# A minibinder against a Bacteroidota carrier domain-containing protein

The target was a carrier domain-containing protein from Bacteroidota.

Target sequence: MDKNENEIFDLIAAHVADISLDIADGPIIRSSMLSPLGMDSIGRAELIARMLEELSLTASARDFYKANNLGELAMLFANKLKEQ

Starting binder: SLEDYMRFLREDVPKFPKSLERLAKLRPSDRKEILRDVREMAIAKGRDLLENGSTEEEAEEILSKFNELLRYARAFLAGKEPENAEEALAEN

This is the structural model for those sequences.
Amino acid sequence: MDKNENEIFDLIAAHVADISLDIADGPIIRSSMLSPLGMDSIGRAELIARMLEELSLTASARDFYKANNLGELAMLFANKLKEQ
Amino acid sequence: SLEDYMRFLREDVPKFPKSLERLAKLRPSDRKEILRDVREMAIAKGRDLLENGSTEEEAEEILSKFNELLRYARAFLAGKEPENAEEALAEN
Repeated sequence: MDKNENEIFDLIAAHVADISLDIADGPIIRSSMLSPLGMDSIGRAELIARMLEELSLTASARDFYKANNLGELAMLFANKLKEQ
Repeated sequence: SLEDYMRFLREDVPKFPKSLERLAKLRPSDRKEILRDVREMAIAKGRDLLENGSTEEEAEEILSKFNELLRYARAFLAGKEPENAEEALAEN
């Protein structure tokens, strides 16, 4: 395992801030939901694609649609890394 | 839930042009992959709705609206005027 869940969350937060430049003024925390952070369907897909590339994961974007917040998304990515 | 998902779609419409402008700056292959991923996640959500007691008609409605959104996105990226996609989305 190259990265733990905390490191993965930090990467997610950085990408969210980059994708949602005009909307994400508040703190980005594990309980943050994507919609209030100004992420639409395209932004979510872009976030997942950036994370798959950064983590060198071979997985489908559909594996991540169930995440309700950034902490859950980080957990899904961490679990995928363990399986690889 | 279906209600949460429909609210999410309605909230996407005002933000969609900005997301498309960002997408247009990417390589064509990256844009195509991202739009494919949007569709795949929508299909996965539709299957989840069916497994949790939603009707086929409700799941098909979600997929139909996503297909209209994707048609809008493809027209926008091809340089066409997107006048009818907002009207179609507003029917909800």

All structures and changes in binding described here were computed, and none was measured.

## Helix 1 and target Ile42

In round 1, predicted affinity following L20F turned out far lower than that of the starting binder, the first parent. Binder Leu20 had rested against target Ile42, whereas the variant could not be placed reliably on the target. A rigid aromatic ring may have been too large for the space that leucine filled.

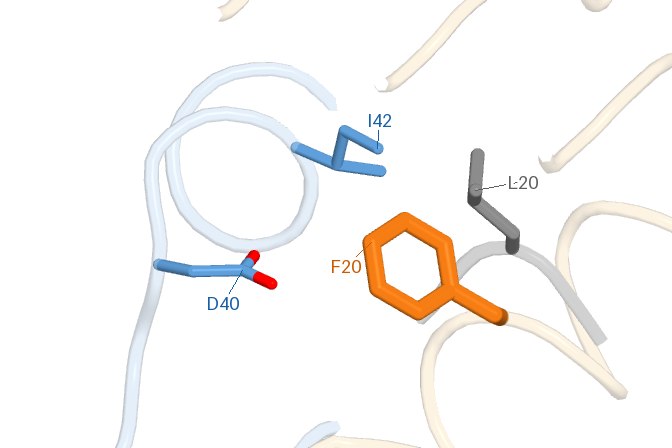
L20F laid onto the parent's pose, with the old side chain gray, the new one orange, and target Asp40 and Ile42 blue. Only one of the repeated predictions is pictured each time, with dashes for its possible hydrogen bonds; some don't hold up in repeat predictions, and the text doesn't count them.

In round 2, the modelled interaction between the target and the S19Y variant suffered badly. Binder Ser19 had hydrogen-bonded to target Asp40 while lying against Ile42, and with tyrosine no dependable binding arrangement emerged. Both side chains carry a hydroxyl, but tyrosine holds it much farther out, probably too far for this site.

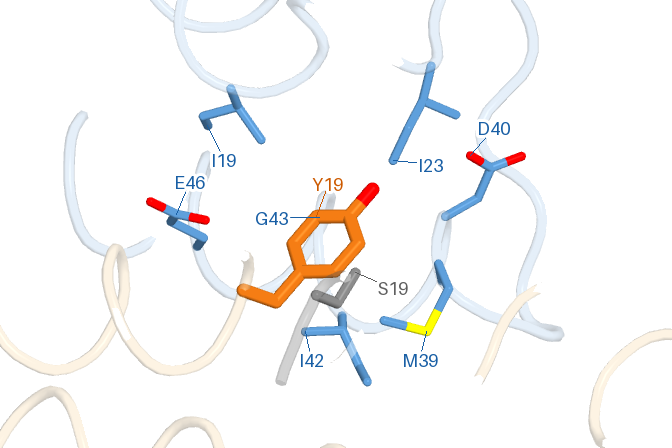
S19Y among target Ile19, Ile23, Met39, Asp40, Ile42, Gly43 and Glu46.

## Across the binder's three helices

According to the prediction in round 3, K65M made the binder no better or worse at holding the target, and the parent was kept. Neither lysine nor methionine at this helix 3 position made a lasting target contact, which likely explained why removing the charge mattered little.

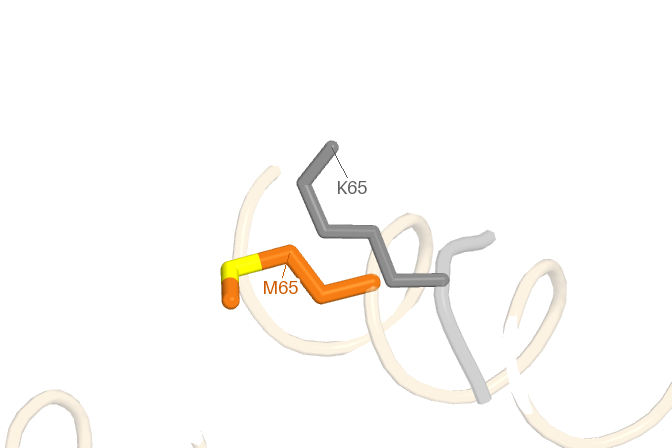
K65M, with no target residue near enough to be drawn.

Round 4 examined F66Y, and the result was a predicted gain over the parent. Binder Phe66, on helix 3, had leaned on target Ser41. Tyrosine preserved that contact and added a hydrogen bond to the serine, suggesting that a ring with a polar tip suited this neighbor. Elsewhere, binder Arg22 gained contact with target Ile19, while binder Asp12 lost its bond to the backbone of target Ser41. F66Y was carried forward.

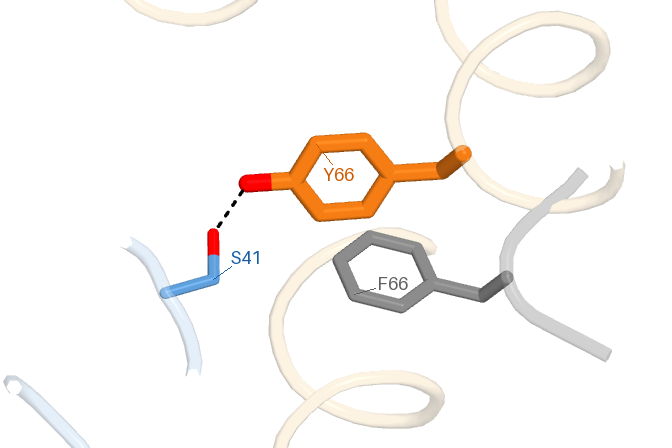
F66Y beside target Ser41.

In round 5, M41F seemed to hurt predicted binding and was dropped. Binder Met41, on helix 2, had fitted against target Ala45, Ile48 and Tyr65. Phenylalanine kept Tyr65 but exchanged the others for target Arg44, and a backbone hydrogen bond appeared between binder Asp37 and target Tyr65. Flexible methionine probably followed this nonpolar surface better than a flat ring could.

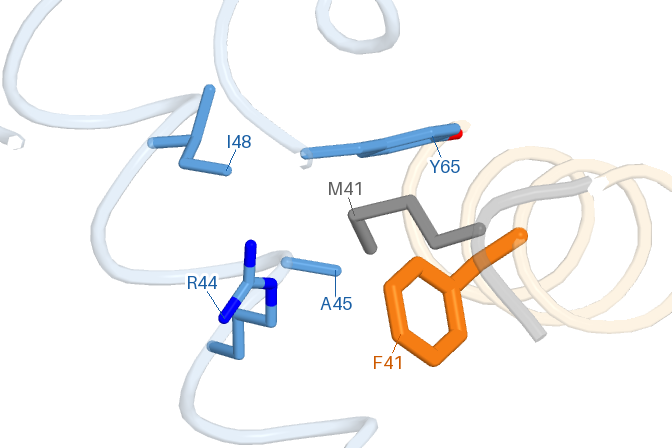
M41F with target Arg44, Ala45, Ile48 and Tyr65.

Computed affinity following E11M, in round 6, came out lower, so the parent stood. Binder Glu11, on helix 1, had hydrogen-bonded to target Ser35, a role for which methionine is poorly equipped. Losing that bond was a plausible cause, although the variant's position on the target was too uncertain to confirm it.

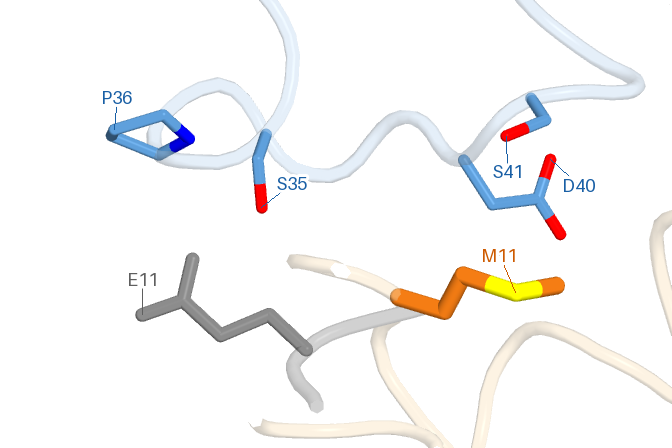
E11M laid onto the parent's pose, near target Ser35, Pro36, Asp40 and Ser41.

In round 7, the predicted interaction benefited from D37N+R47E, and this helix 2 variant became the parent. Binder Asp37 had touched target Ala61; asparagine kept that contact, reached target Ala45 and hydrogen-bonded to its backbone. Unlike a carboxylate, an amide can donate a hydrogen bond. Binder Arg47 had no steady partner in the parent, though it had approached the like-charged target Arg62 in the starting design. Glutamate formed a salt bridge with that arginine.

Other contacts shifted too: binder Asp12 regained its backbone bond to target Ser41, and binder Arg22 traded a backbone bond to target Ile19 for a salt bridge with Asp18. Both replacements made chemical sense, but neither could be credited alone.

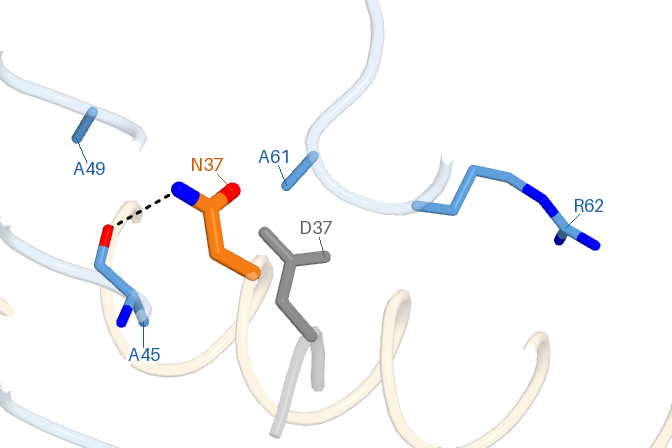
D37N with target Ala45, Ala49, Ala61 and Arg62.

## Along target Ser35 to Ile42

According to the prediction in round 8, L23F made the binder much worse at holding the target, and it was discarded. Both side chains at this helix 1 position touched target Ile42, but in the variant binder Lys15, Lys18 and Leu20 lost their respective contacts with target Gly38, Leu21 and Ile42. Binder Asp30 also came near the like-charged target Glu53. Despite new packing against target Glu46, the larger ring appeared to have unsettled the helix's fit.

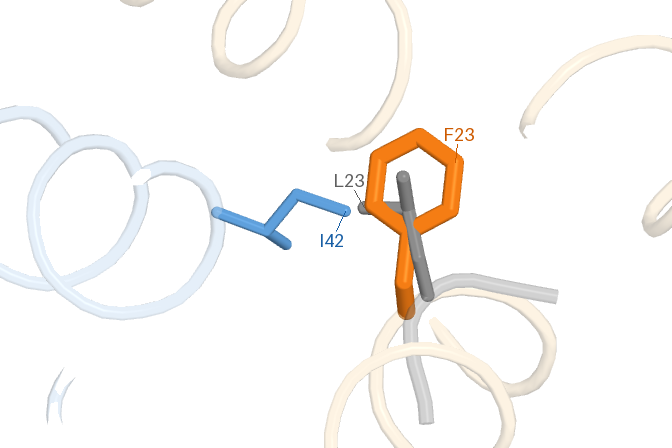
L23F beside target Ile42.

Round 9 tested F16I, with a gain in computed binding over the parent. Binder Phe16 had contacted target Ile42, while isoleucine touched both Ile42 and Asp40. The neighboring binder Lys15 also gained a hydrogen bond to the backbone of target Ser35. A smaller nonpolar side chain may have let helix 1 settle more snugly. F16I was retained.

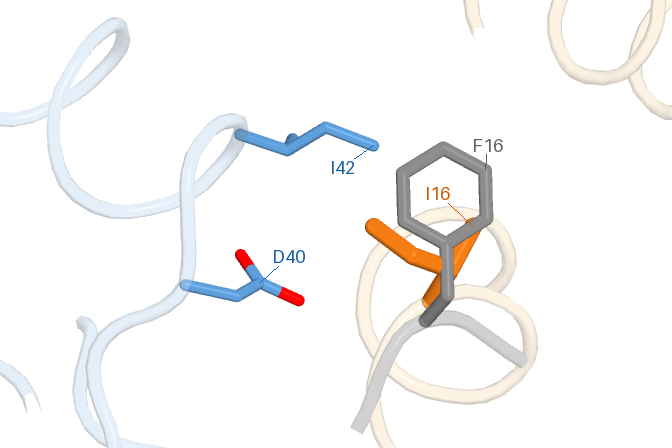
F16I with target Asp40 and Ile42.

In round 10, E11D+K15A appeared to weaken predicted binding and was set aside. Binder Glu11 had only grazed target Ser35 in this parent, and the shorter aspartate found no steady partner. Binder Lys15 had bonded to the backbone of target Ser35 and lain along Asp40, whereas alanine merely brushed Asp40. Binder Tyr66 also lost its bond to target Ser41. Reduced reach was a likely cause, but the two replacements' shares could not be separated.

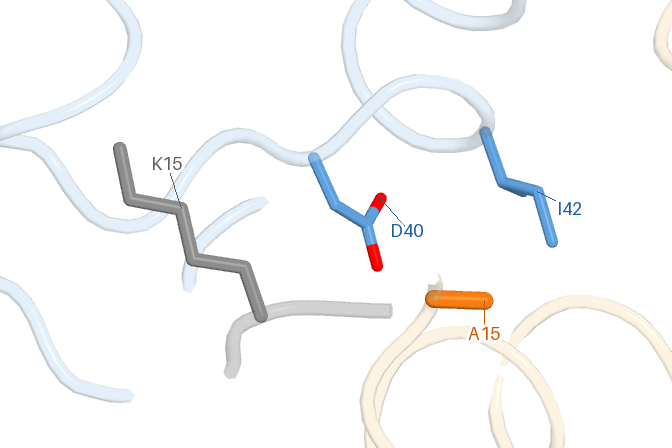
K15A near target Asp40 and Ile42, with the parent laid onto the new pose.

## Near target Tyr65 and Arg62

Predicted affinity following Y5L, in round 11, was essentially unchanged, and the parent stayed. Binder Tyr5, on helix 1, had only skimmed target Tyr65, and leucine made no lasting contact. Binder Glu40 and Met41 gained contacts with target Ala61 and Arg44, respectively, while binder Lys15 lost its bond to target Ser35. These shifts may have offset one another.

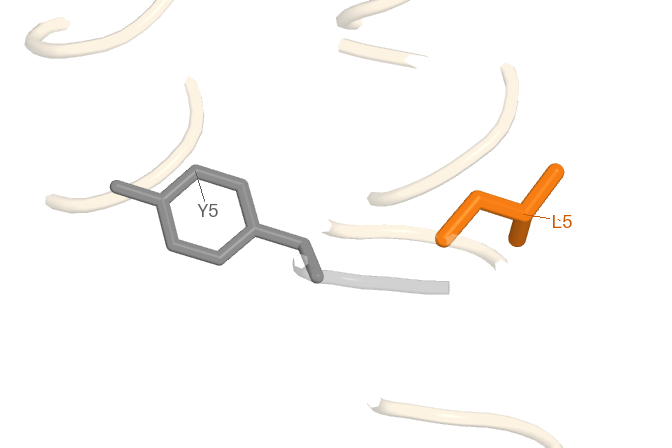
Y5L with the parent laid onto the new pose and no target residue close enough to draw.

In round 12, the modelled interaction was largely unaffected by I43W, which was not adopted. Binder Ile43, on helix 2, had scarcely reached target Arg62, and tryptophan established no steady contact. The extra bulk presumably had no target surface to cover.

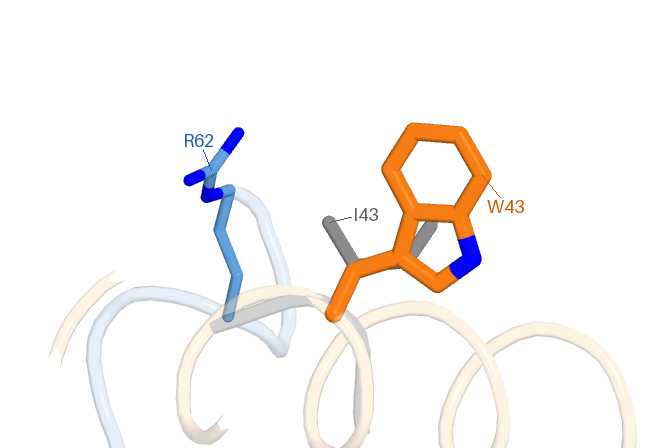
I43W near target Arg62.

## The length of helix 1

According to the prediction in round 13, K18L+R22K left the binder far worse at holding the target, and the pair was rejected. Binder Lys18 had rested on target Leu21. Binder Arg22, although near the like-charged target Arg50, had formed salt bridges with target Asp18 and Glu46, bonded to the Asp18 backbone and touched Ile19. The variant yielded no trustworthy placement. Lysine may have been unable to reproduce arginine's broad hydrogen-bonding network, but K18L could also have been responsible.

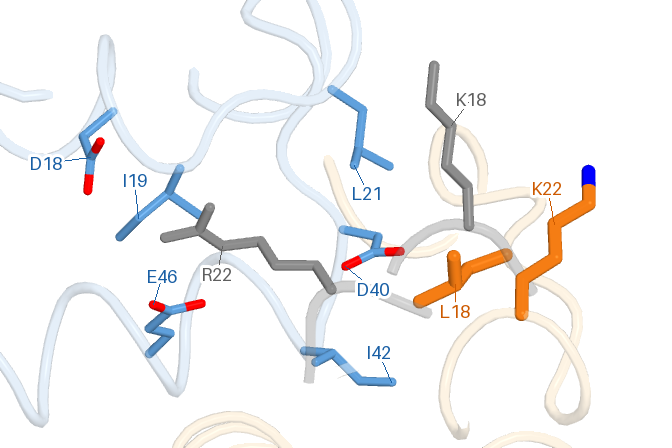
K18L+R22K laid onto the parent's pose, with target Asp18, Ile19, Leu21, Asp40, Ile42 and Glu46.

Round 14 examined F8Q, and the result was a predicted gain that made it the new parent. Binder Phe8 had touched target Ser41 and Arg44 in the starting design but by now had no steady contact. Glutamine lay against Arg44. A flexible polar side chain may have suited that charged neighbor better, although no new hydrogen bond was seen.

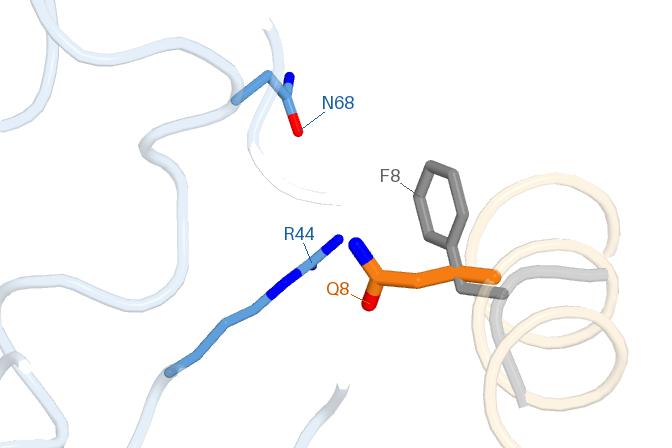
F8Q with target Arg44 and Asn68.

In round 15, D12H+D30N seemed to hurt computed binding severely and was not kept. Binder Asp12 had hydrogen-bonded to both the side chain and backbone of target Ser41. Histidine still touched target Asp40 but bonded to Ser35 instead, and binder Lys15 lost its own bond there. Binder position 30, on helix 2, made no steady contact before or after. The contacts therefore pointed toward D12H, though it was never tested alone.

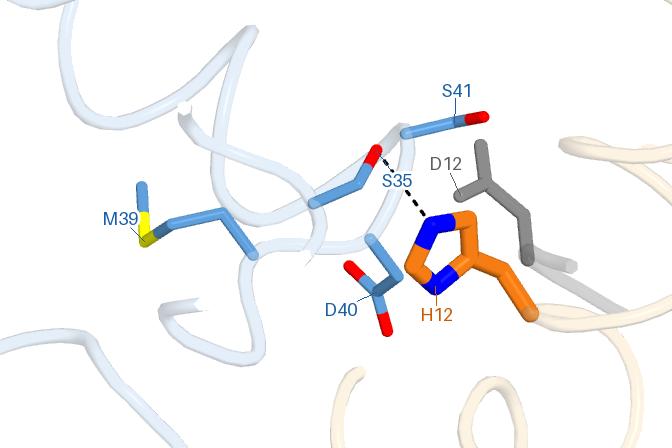
D12H with target Ser35, Met39, Asp40 and Ser41.

Expected affinity following L23V, in round 16, turned out about the same, leaving the parent in place. Binder Leu23 had lightly touched target Ile42, and valine grazed both Ile42 and Glu46. Taken with L23F, this suggested that the position tolerated a smaller aliphatic side chain much better than an aromatic ring.

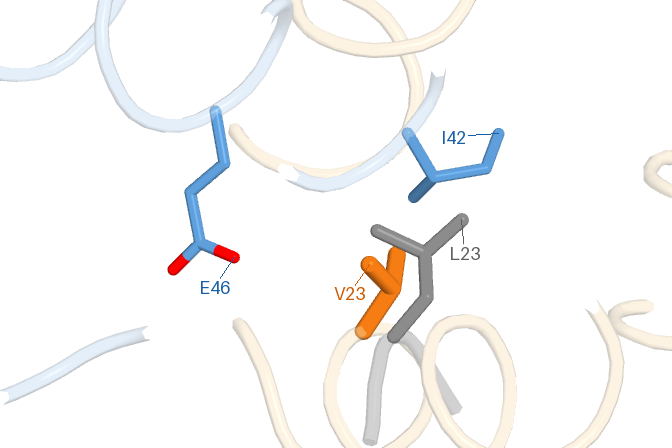
L23V with target Ile42 and Glu46.

## The whole interface

The best design carried F8Q+F16I+D37N+R47E+F66Y. Its interface was modelled with confidence, and its predicted binding was far better than the starting binder's.

Final binder: SLEDYMRQLREDVPKIPKSLERLAKLRPSDRKEILRNVREMAIAKGEDLLENGSTEEEAEEILSKYNELLRYARAFLAGKEPENAEEALAEN

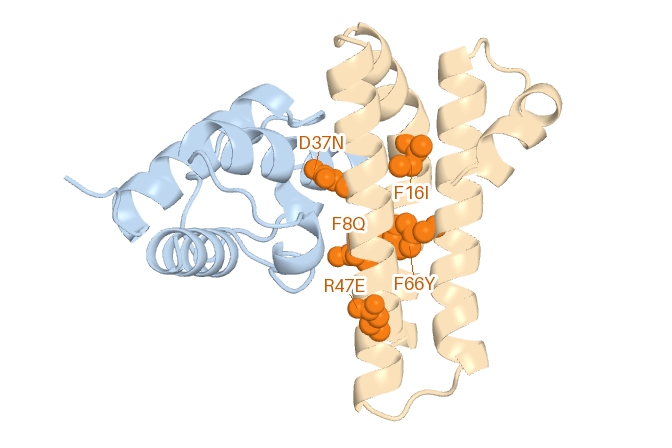
The final complex, with the target pale blue, the binder pale orange and the replaced side chains as orange spheres.

The predictions favored compact side chains around target Ile42: aliphatic Ile16 and Leu20 on the binder, with small Ser19 bonding to target Asp40. They favored hydrogen-bond partners for the target's serines, with binder Asp12 and Tyr66 facing Ser41, and binder Glu11 and Lys15 reaching Ser35. Binder Gln8 suited target Arg44, and binder Arg22 bridged the acidic target Asp18 and Glu46.

On helix 2, they favored flexible Met41 against target Ile48 and Tyr65 and, as a pair, an amide at binder position 37 beside target Ala45 and an acid at 47 opposite target Arg62. They argued against aromatic rings at binder positions 16, 19, 20, 23 and 41, and against variants that gave up the polar contacts of helix 1.